Design review of a nanobody against an Asgard PqqD family protein

The target is a PqqD family protein from the Asgard group.

Target sequence: MDLDVRPIHSGQRVGLELSRRQIVLKNEEGDTKEVAPLVYVVWRKCNSENTVNDLIEYCVDRTRKSKEFISGIVFDILKDLKNTGFLEY

Starting nanobody, numbered sequentially along its chain: QVQLVESGGGLVQAGGSLRLSCAASGYTFSIASMGWYRQAPGKERELVAGIDFFFDTTYYADSVKGRFTISRDNAKNTVYLQMNSLKPEDTAVYYCAARGVTVNGERYWGQGTQVTVSS

Here is the predicted structure of the unmutated complex.
């Protein structure tokens, strides 16, 4: 994946239940999906200004996990969000 | 795909303790969180405790705070639920659950383990 790409999210957060850790996104096709907190953080920061590298560095800082591990996770999240209509790049 | 294997349920007297274990196997690279739910007869399944694997945060249902502790073995994708000061109202089938990092990431469920607290 090209680290200089600047993804932009599609859809809206339609639910947040803090006591249940439920974060729900809705895409423009009307699909709703519950997502893990890291998935939400990545999706929210896809604002056409952050590069993929910026997303990786942010997630490394917030999780304190290795860059190698987090890069793989972020790539998987970005691909899945695009394939399911929550992201473009 | 992820498989969850639970252990540690059983019969215990009120005021006693149990420790539940849940080990995840399979494609565990993408697990974002694990936790425990419970379901008593005639009631809906409810969250008991969970832990997020990326942010290392824990969360608990109000009814168990101060009595139950969730922890993980960082090396094994295994979570534990230490249940202290058990009450008859804690009687339920306890289910291990895991959530992946994909949008279609299904919540994976164990088969459940019975916890019975006698008075």
């Amino acid at each position: 994946m090209d680290l200089d790409v600047r993804p932009i999210h599609s859809g809206q957060r339609v639910g947040l239940e803090l006591s249940r850790r439920q974060i729900v996104l809705k895409n423009e096709e009307g699909d709703t999906k519950e997502v893990a907190p890291l998935v939400y953080v990545v999706w929210r920061k896809c604002n056409s200004e952050n590069t993929v590298n910026d997303l990786i560095e942010y997630c490394v800082d917030r999780t304190r996990k290795s860059k190698e591990f987090i890069s793989g996770i972020v790539f998987d999240i970005l691909k899945d969000l695009k394939n399911t209509g929550f992201l473009e790049y | 795909q992820v498989q969850l294997v639970e252990s540690g349920g059983g019969l215990v007297q009120a005021g006693g303790s149990l420790r539940l274990s849940c080990a995840a196997s399979g494609y565990t690279f993408s697990i974002a969180s694990m936790g425990w739910y419970r379901q008593a007869p005639g009631k809906e399944r409810e969250l008991v405790a969970g832990i997020d694997f990326f942010f290392d945060t824990t969360y608990y249902a109000d009814s168990v705070k101060g009595r139950f502790t969730i922890s993980r073995d960082n090396a094994k994708n295994t979570v534990y639920l230490q249940m202290n000061s058990l009450k008859p109202e804690d009687t339920a089938v306890y289910y291990c659950a895991a959530r992946g990092v994909t949008v279609n990431g299904e919540r994976y469920w164990g088969q459940g383990t019975q916890v019975t607290v006698s008075s």

All structures and effects described here come from computation, and none has been measured in an experiment.

The first candidate makes the edit F55I in the binder's CDR2, where F55 rests against target residues P37, L38, R62 and T63. Predicted binding is far weaker, and the starting design remains the template, the best design so far and the basis for further edits. The variant cannot be placed reliably on the target. A shorter, branched isoleucine probably cannot cover the surface that the ring spans.

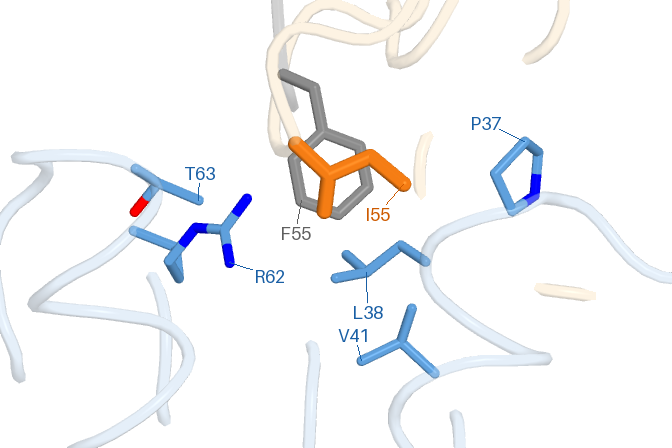
F55I beside target P37, L38, V41, R62 and T63, with the old side chain gray, the new one orange and the target's residues blue. Each close-up shows one of several predicted models, with close polar atoms joined by dashes; the text counts only contacts that most of the models share.

R99L replaces a CDR3 arginine that lies against target E34 and A36 and forms a salt bridge with E34. Predicted affinity increases, and the edit enters the template. Leucine gives up the salt bridge but keeps both neighbors and adds target V35, which suggests that nonpolar packing suits this spot better than a charge. Elsewhere, binder L47 loses contact with target R20, and binder V103 with target L81.

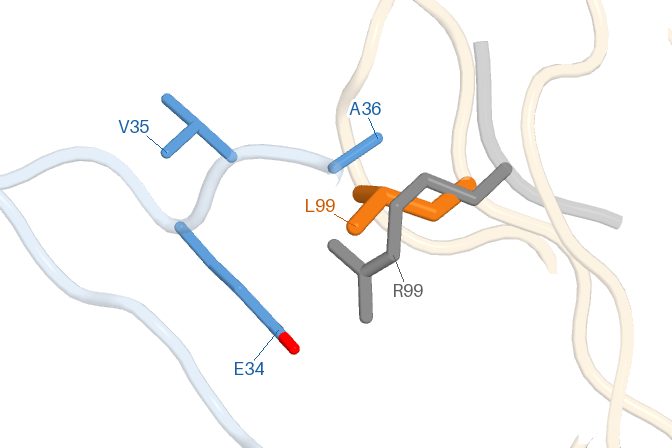
R99L with target E34, V35 and A36.

D52M changes a CDR2 aspartate that sits against target P37. Predicted affinity decreases sharply, so the template keeps D52. No dependable binding pose emerges. Methionine may be too bulky, or the acid may help shape the loop.

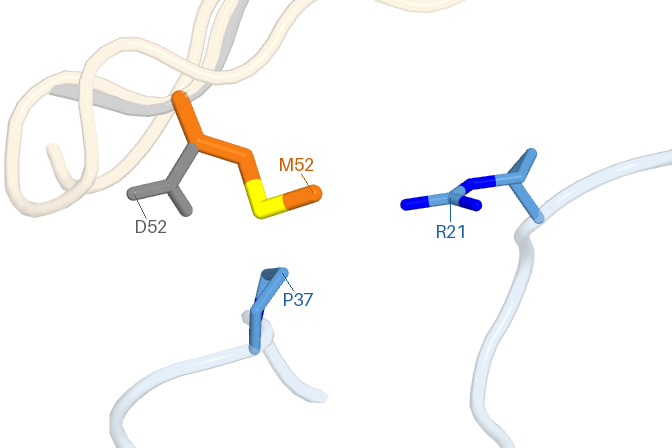
D52M laid onto the template's pose, with target R21 and P37.

F55L returns to the binder ring that covers target P37, L38, R62 and T63. Predicted binding is weaker, and the edit is dropped. Leucine reaches only P37 and R62, while binder V103 loses target T84. With isoleucine also falling short, this patch seems to need the breadth of an aromatic ring as well as hydrophobicity.

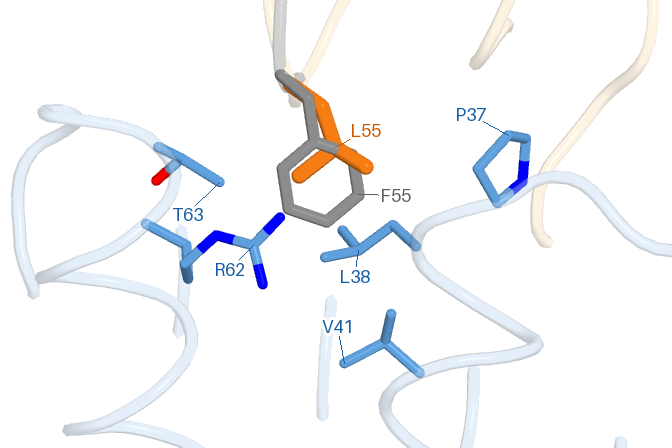
F55L with target P37, L38, V41, R62 and T63.

V101L lengthens a CDR3 side chain that touches target V39 and I77. Predicted affinity is essentially unchanged, and the template stays as it is. Leucine meets target I73 instead, and binder V103 picks up target V35 and F86. One set of hydrophobic contacts appears to be traded for another of similar value.

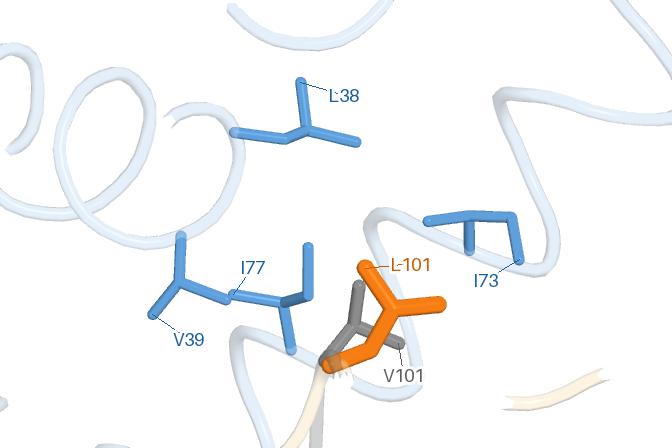
V101L with target L38, V39, I73 and I77.

Y59F removes the hydroxyl from a CDR2 tyrosine lying against target R21. Predicted binding stays about level, and Y59 is retained. Phenylalanine keeps the R21 contact, although binder V103 loses target T84. The hydroxyl probably contributes little.

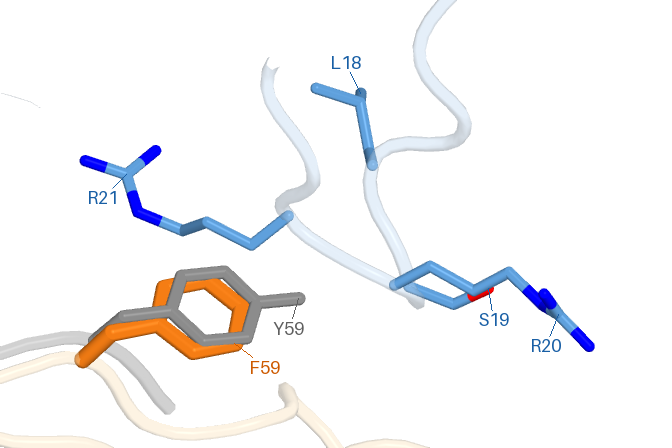
Y59F with target L18, S19, R20 and R21.

The next candidate combines V101L and T102Q in CDR3, where V101 touches target V39 and I77 and T102 touches target D80. Predicted binding is stronger, and both edits join the template. L101 now lies against target L38 and I73, while Q102 only grazes D80. Binder V103 regains target L81 but loses its backbone hydrogen bond to D80, and binder F54 loses target I70. Since V101L alone is neutral, the gain seems to need T102Q, either by itself or together with the leucine. Glutamine makes so little contact that its effect may lie in how the loop sits.

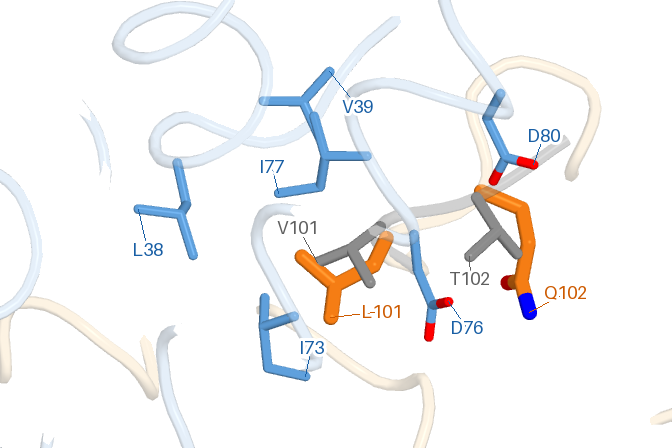
V101L and T102Q with target L38, V39, I73, D76, I77 and D80.

D52E extends the binder acid beside target P37 by one carbon. There is no appreciable change in predicted affinity, and the edit is not carried forward. Glutamate still touches P37, and binder V103 gains target V35 and the backbone hydrogen bond to target D80. Set against D52M, this suggests that extra length is acceptable if the negative charge remains.

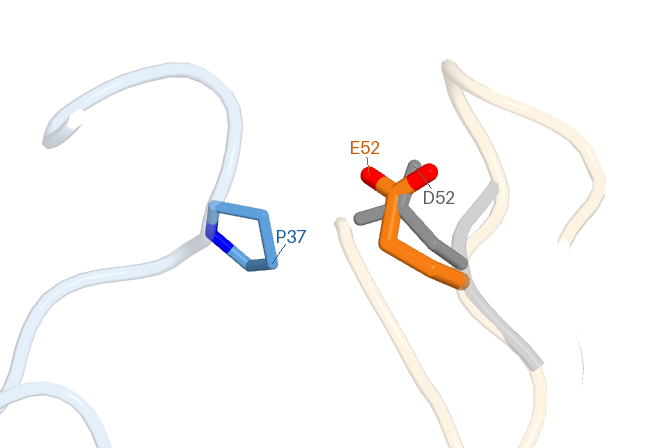
D52E with target P37.

D52Q and F54L are tried together in CDR2, where D52 touches target P37 and F54 contacts target L38, K65, F69 and I73. Predicted binding is much weaker, and neither edit is kept. The modelled complex is too uncertain to assign contacts. Losing the charge, the ring or both could be responsible.

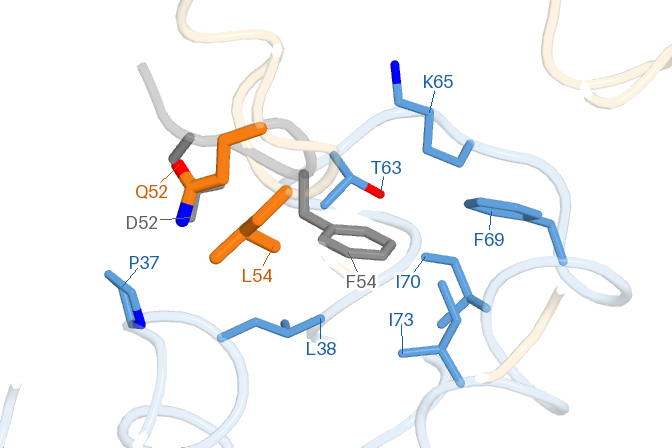
D52Q and F54L with target P37, L38, T63, K65, F69, I70 and I73.

F54Y adds a hydroxyl to that same binder ring against target L38, K65, F69 and I73. Predicted affinity holds roughly steady, so F54 stays. Tyrosine keeps these contacts and also reaches target T63 and I70. The site apparently has room for the hydroxyl, but the added contacts bring no clear benefit.

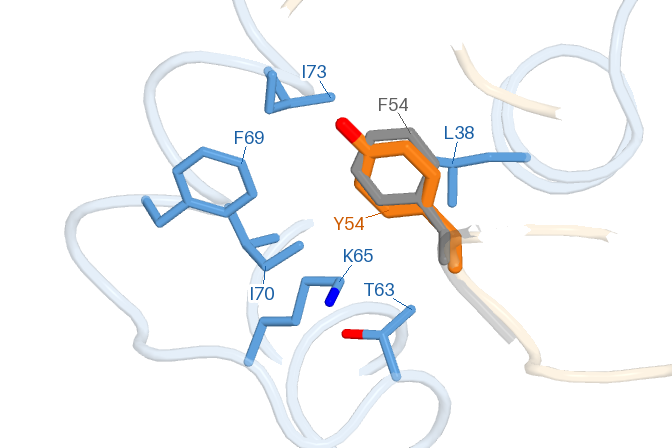
F54Y with target L38, T63, K65, F69, I70 and I73.

F53D puts an acid in place of a CDR2 phenylalanine that only brushes target K65. The result is a large decrease in predicted affinity, and the template is unchanged. Aspartate makes similarly marginal contact with K65, so the contacts do not explain the loss. The ring may support the loop, or another acid near binder D52 and D56 may disturb it.

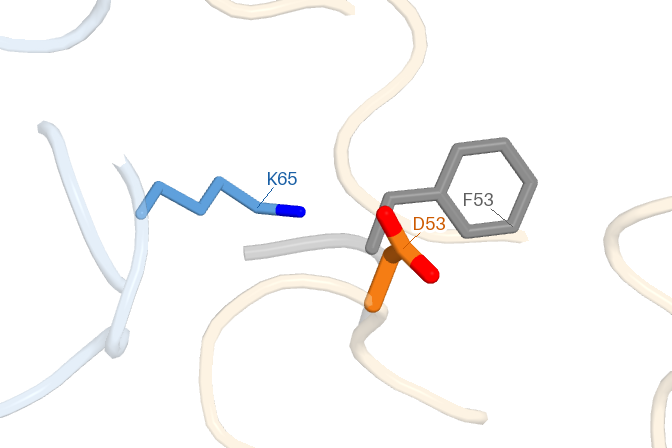
F53D with target K65.

R107Q neutralizes a CDR3 arginine that forms a salt bridge with target E34. Predicted binding becomes far weaker, and R107 is retained. Glutamine finds no consistent contact with the target, and the binder shifts position. With leucine at binder position 99, R107 supplies the remaining salt bridge to E34, which probably helps fix the binder's orientation.

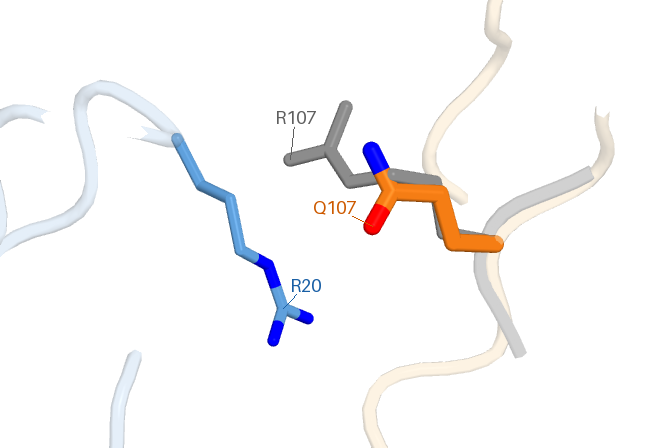
R107Q with target R20, showing the old binder laid onto the new pose.

Another candidate pairs F54S with N104D. Binder F54 lies against target L38, K65, F69 and I73, while N104 in CDR3 just reaches target T84. Predicted affinity decreases steeply, and both edits are discarded. The variant has no reliable pose. Removing a ring from a largely hydrophobic patch is a plausible cause, but its effect cannot be separated from that of the new acid.

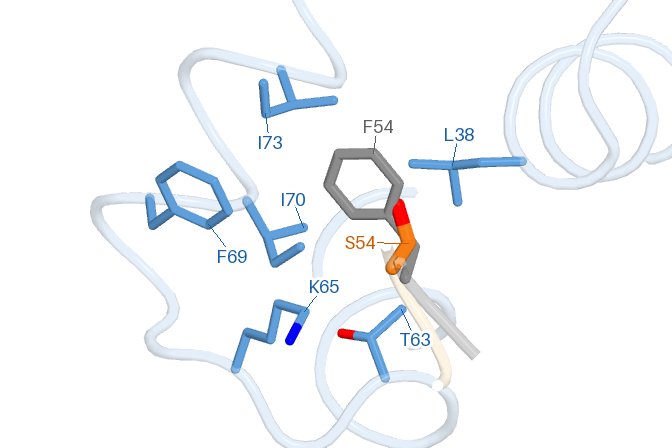
F54S in the variant laid onto the template's pose, with target L38, T63, K65, F69, I70 and I73.

V103Y enlarges a CDR3 valine nestled among target K33, D80, L81, T84 and F86. This candidate has weaker predicted binding and is set aside. Tyrosine loses that packing and makes only a backbone hydrogen bond to K33. Binder L101 gains target I77, and binder F55 loses target V41. The pocket is probably too small for the ring.

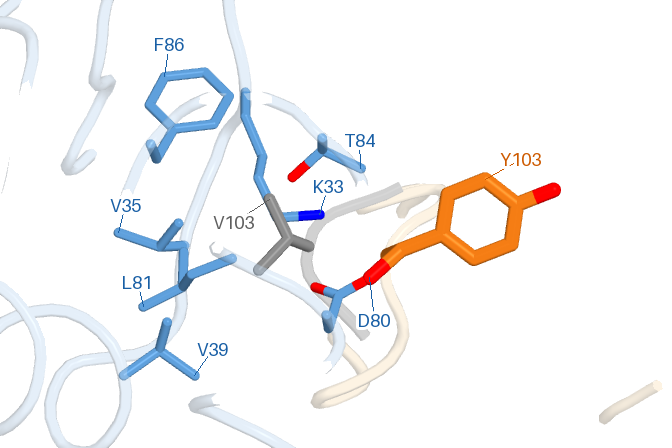
V103Y with target K33, V35, V39, D80, L81, T84 and F86.

E106G removes a CDR3 side chain that has no persistent contact with the target. Predicted affinity increases, and this candidate becomes the template. Glycine has no regular contact either, but binder V103 recovers its backbone hydrogen bond to target D80. The benefit is presumably indirect, through a more accommodating backbone or the removal of a negative charge. The hydrogen bond may not be the whole explanation, since D52E also restores it without a gain.

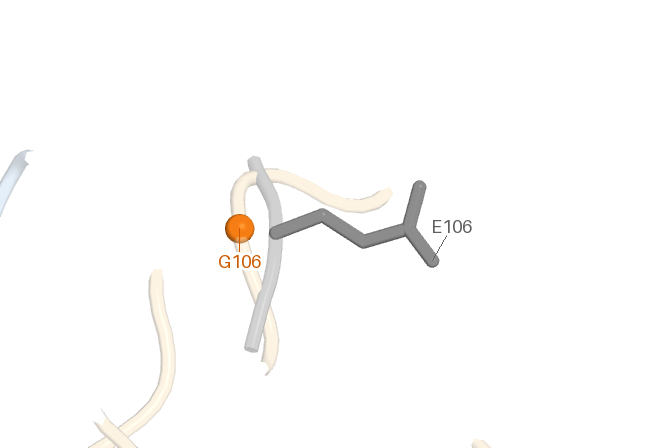
E106G, with no target residue close enough to be drawn.

D52N and Y59W come together in CDR2, where D52 now lightly touches target P37 and Y59 rests on target R21. Predicted binding is much weaker, and the template keeps both original residues. No trustworthy pose is obtained. The result fits a preference for an acid at binder position 52, although the bulk of tryptophan could equally be responsible.

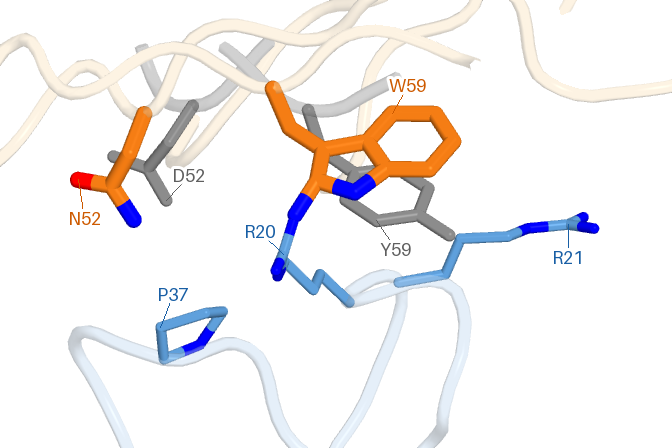
D52N and Y59W with target R20, R21 and P37.

V103D introduces a charge where the binder's valine contacts target K33, D80, L81, T84 and F86 and makes a backbone hydrogen bond to D80. Predicted affinity decreases greatly, so V103 stays. Aspartate keeps only a glancing contact with D80. Binder N104 loses its hydrogen bond to target K33, and binder L101 exchanges target L38 for I77. The likely costs are burial of a charge among nonpolar residues and repulsion from D80.

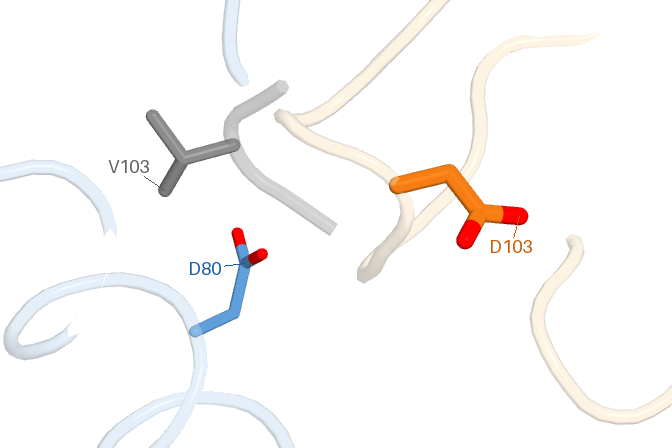
V103D with target D80, showing the old binder laid onto the new pose.

L101G and R107K alter the CDR3 leucine touching target L38, V39 and I73 and the arginine paired with target E34. Predicted binding is far weaker, and neither edit is adopted. Lysine still lies against E34 and forms the salt bridge, but the binder shifts, with G101 making a backbone hydrogen bond to target K33 and binder F29 meeting target V39, D76 and I77. Binder Y59 leaves target R21, and binder V103 loses target K33 and its hydrogen bond to D80. The surviving salt bridge points toward the missing leucine as the cause, though neither edit is tested alone.

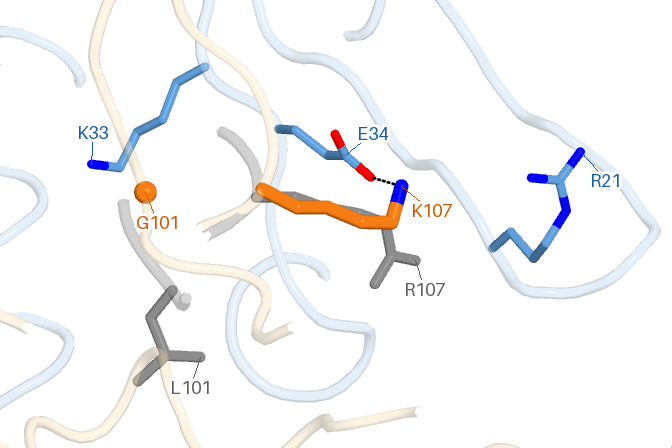
L101G and R107K with target R21, K33 and E34, showing the old binder laid onto the new pose.

The best design overall is the template carrying R99L, V101L, T102Q and E106G. Its predicted binding is far stronger than that of the starting nanobody, and its interface is modelled with confidence.

Final sequence: QVQLVESGGGLVQAGGSLRLSCAASGYTFSIASMGWYRQAPGKERELVAGIDFFFDTTYYADSVKGRFTISRDNAKNTVYLQMNSLKPEDTAVYYCAALGLQVNGGRYWGQGTQVTVSS

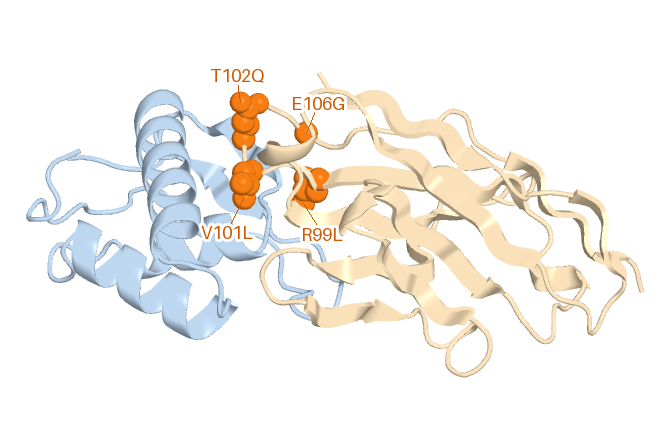
The whole final complex, with the target pale blue, the binder pale orange and the side chains that differ from the start as orange spheres.

Against this target, the predictions favor a binder with aromatic residues in CDR2. Binder F55 covers target P37, L38, V41, R62 and T63, and neither leucine nor isoleucine replaces it. Phenylalanine and tyrosine serve about equally at binder position 54, against target L38, F69 and I73, and at position 59, against target R21. Position 52 appears to prefer an acid of either length. Binder D56 pairs with target K65 and binder L47 touches target R21, but neither has been varied.

In CDR3, the predictions favor aliphatic side chains: leucine at 99 against target E34 and A36, leucine at 101 against target L38, V39 and I73 when accompanied by binder Q102, and a compact valine at 103 among target K33, D80, L81, T84 and F86. They also favor glycine at 106 and an arginine at 107 to pair with target E34. Binder N104 hydrogen bonds to target K33, though its contribution has not been isolated. The edits to avoid are a large ring or an acid at 103, an acid in place of F53, and loss of the charge at 52 or 107. Loss of the ring at 54 or the side chain at 101 also looks unfavorable, although that evidence comes only from paired edits.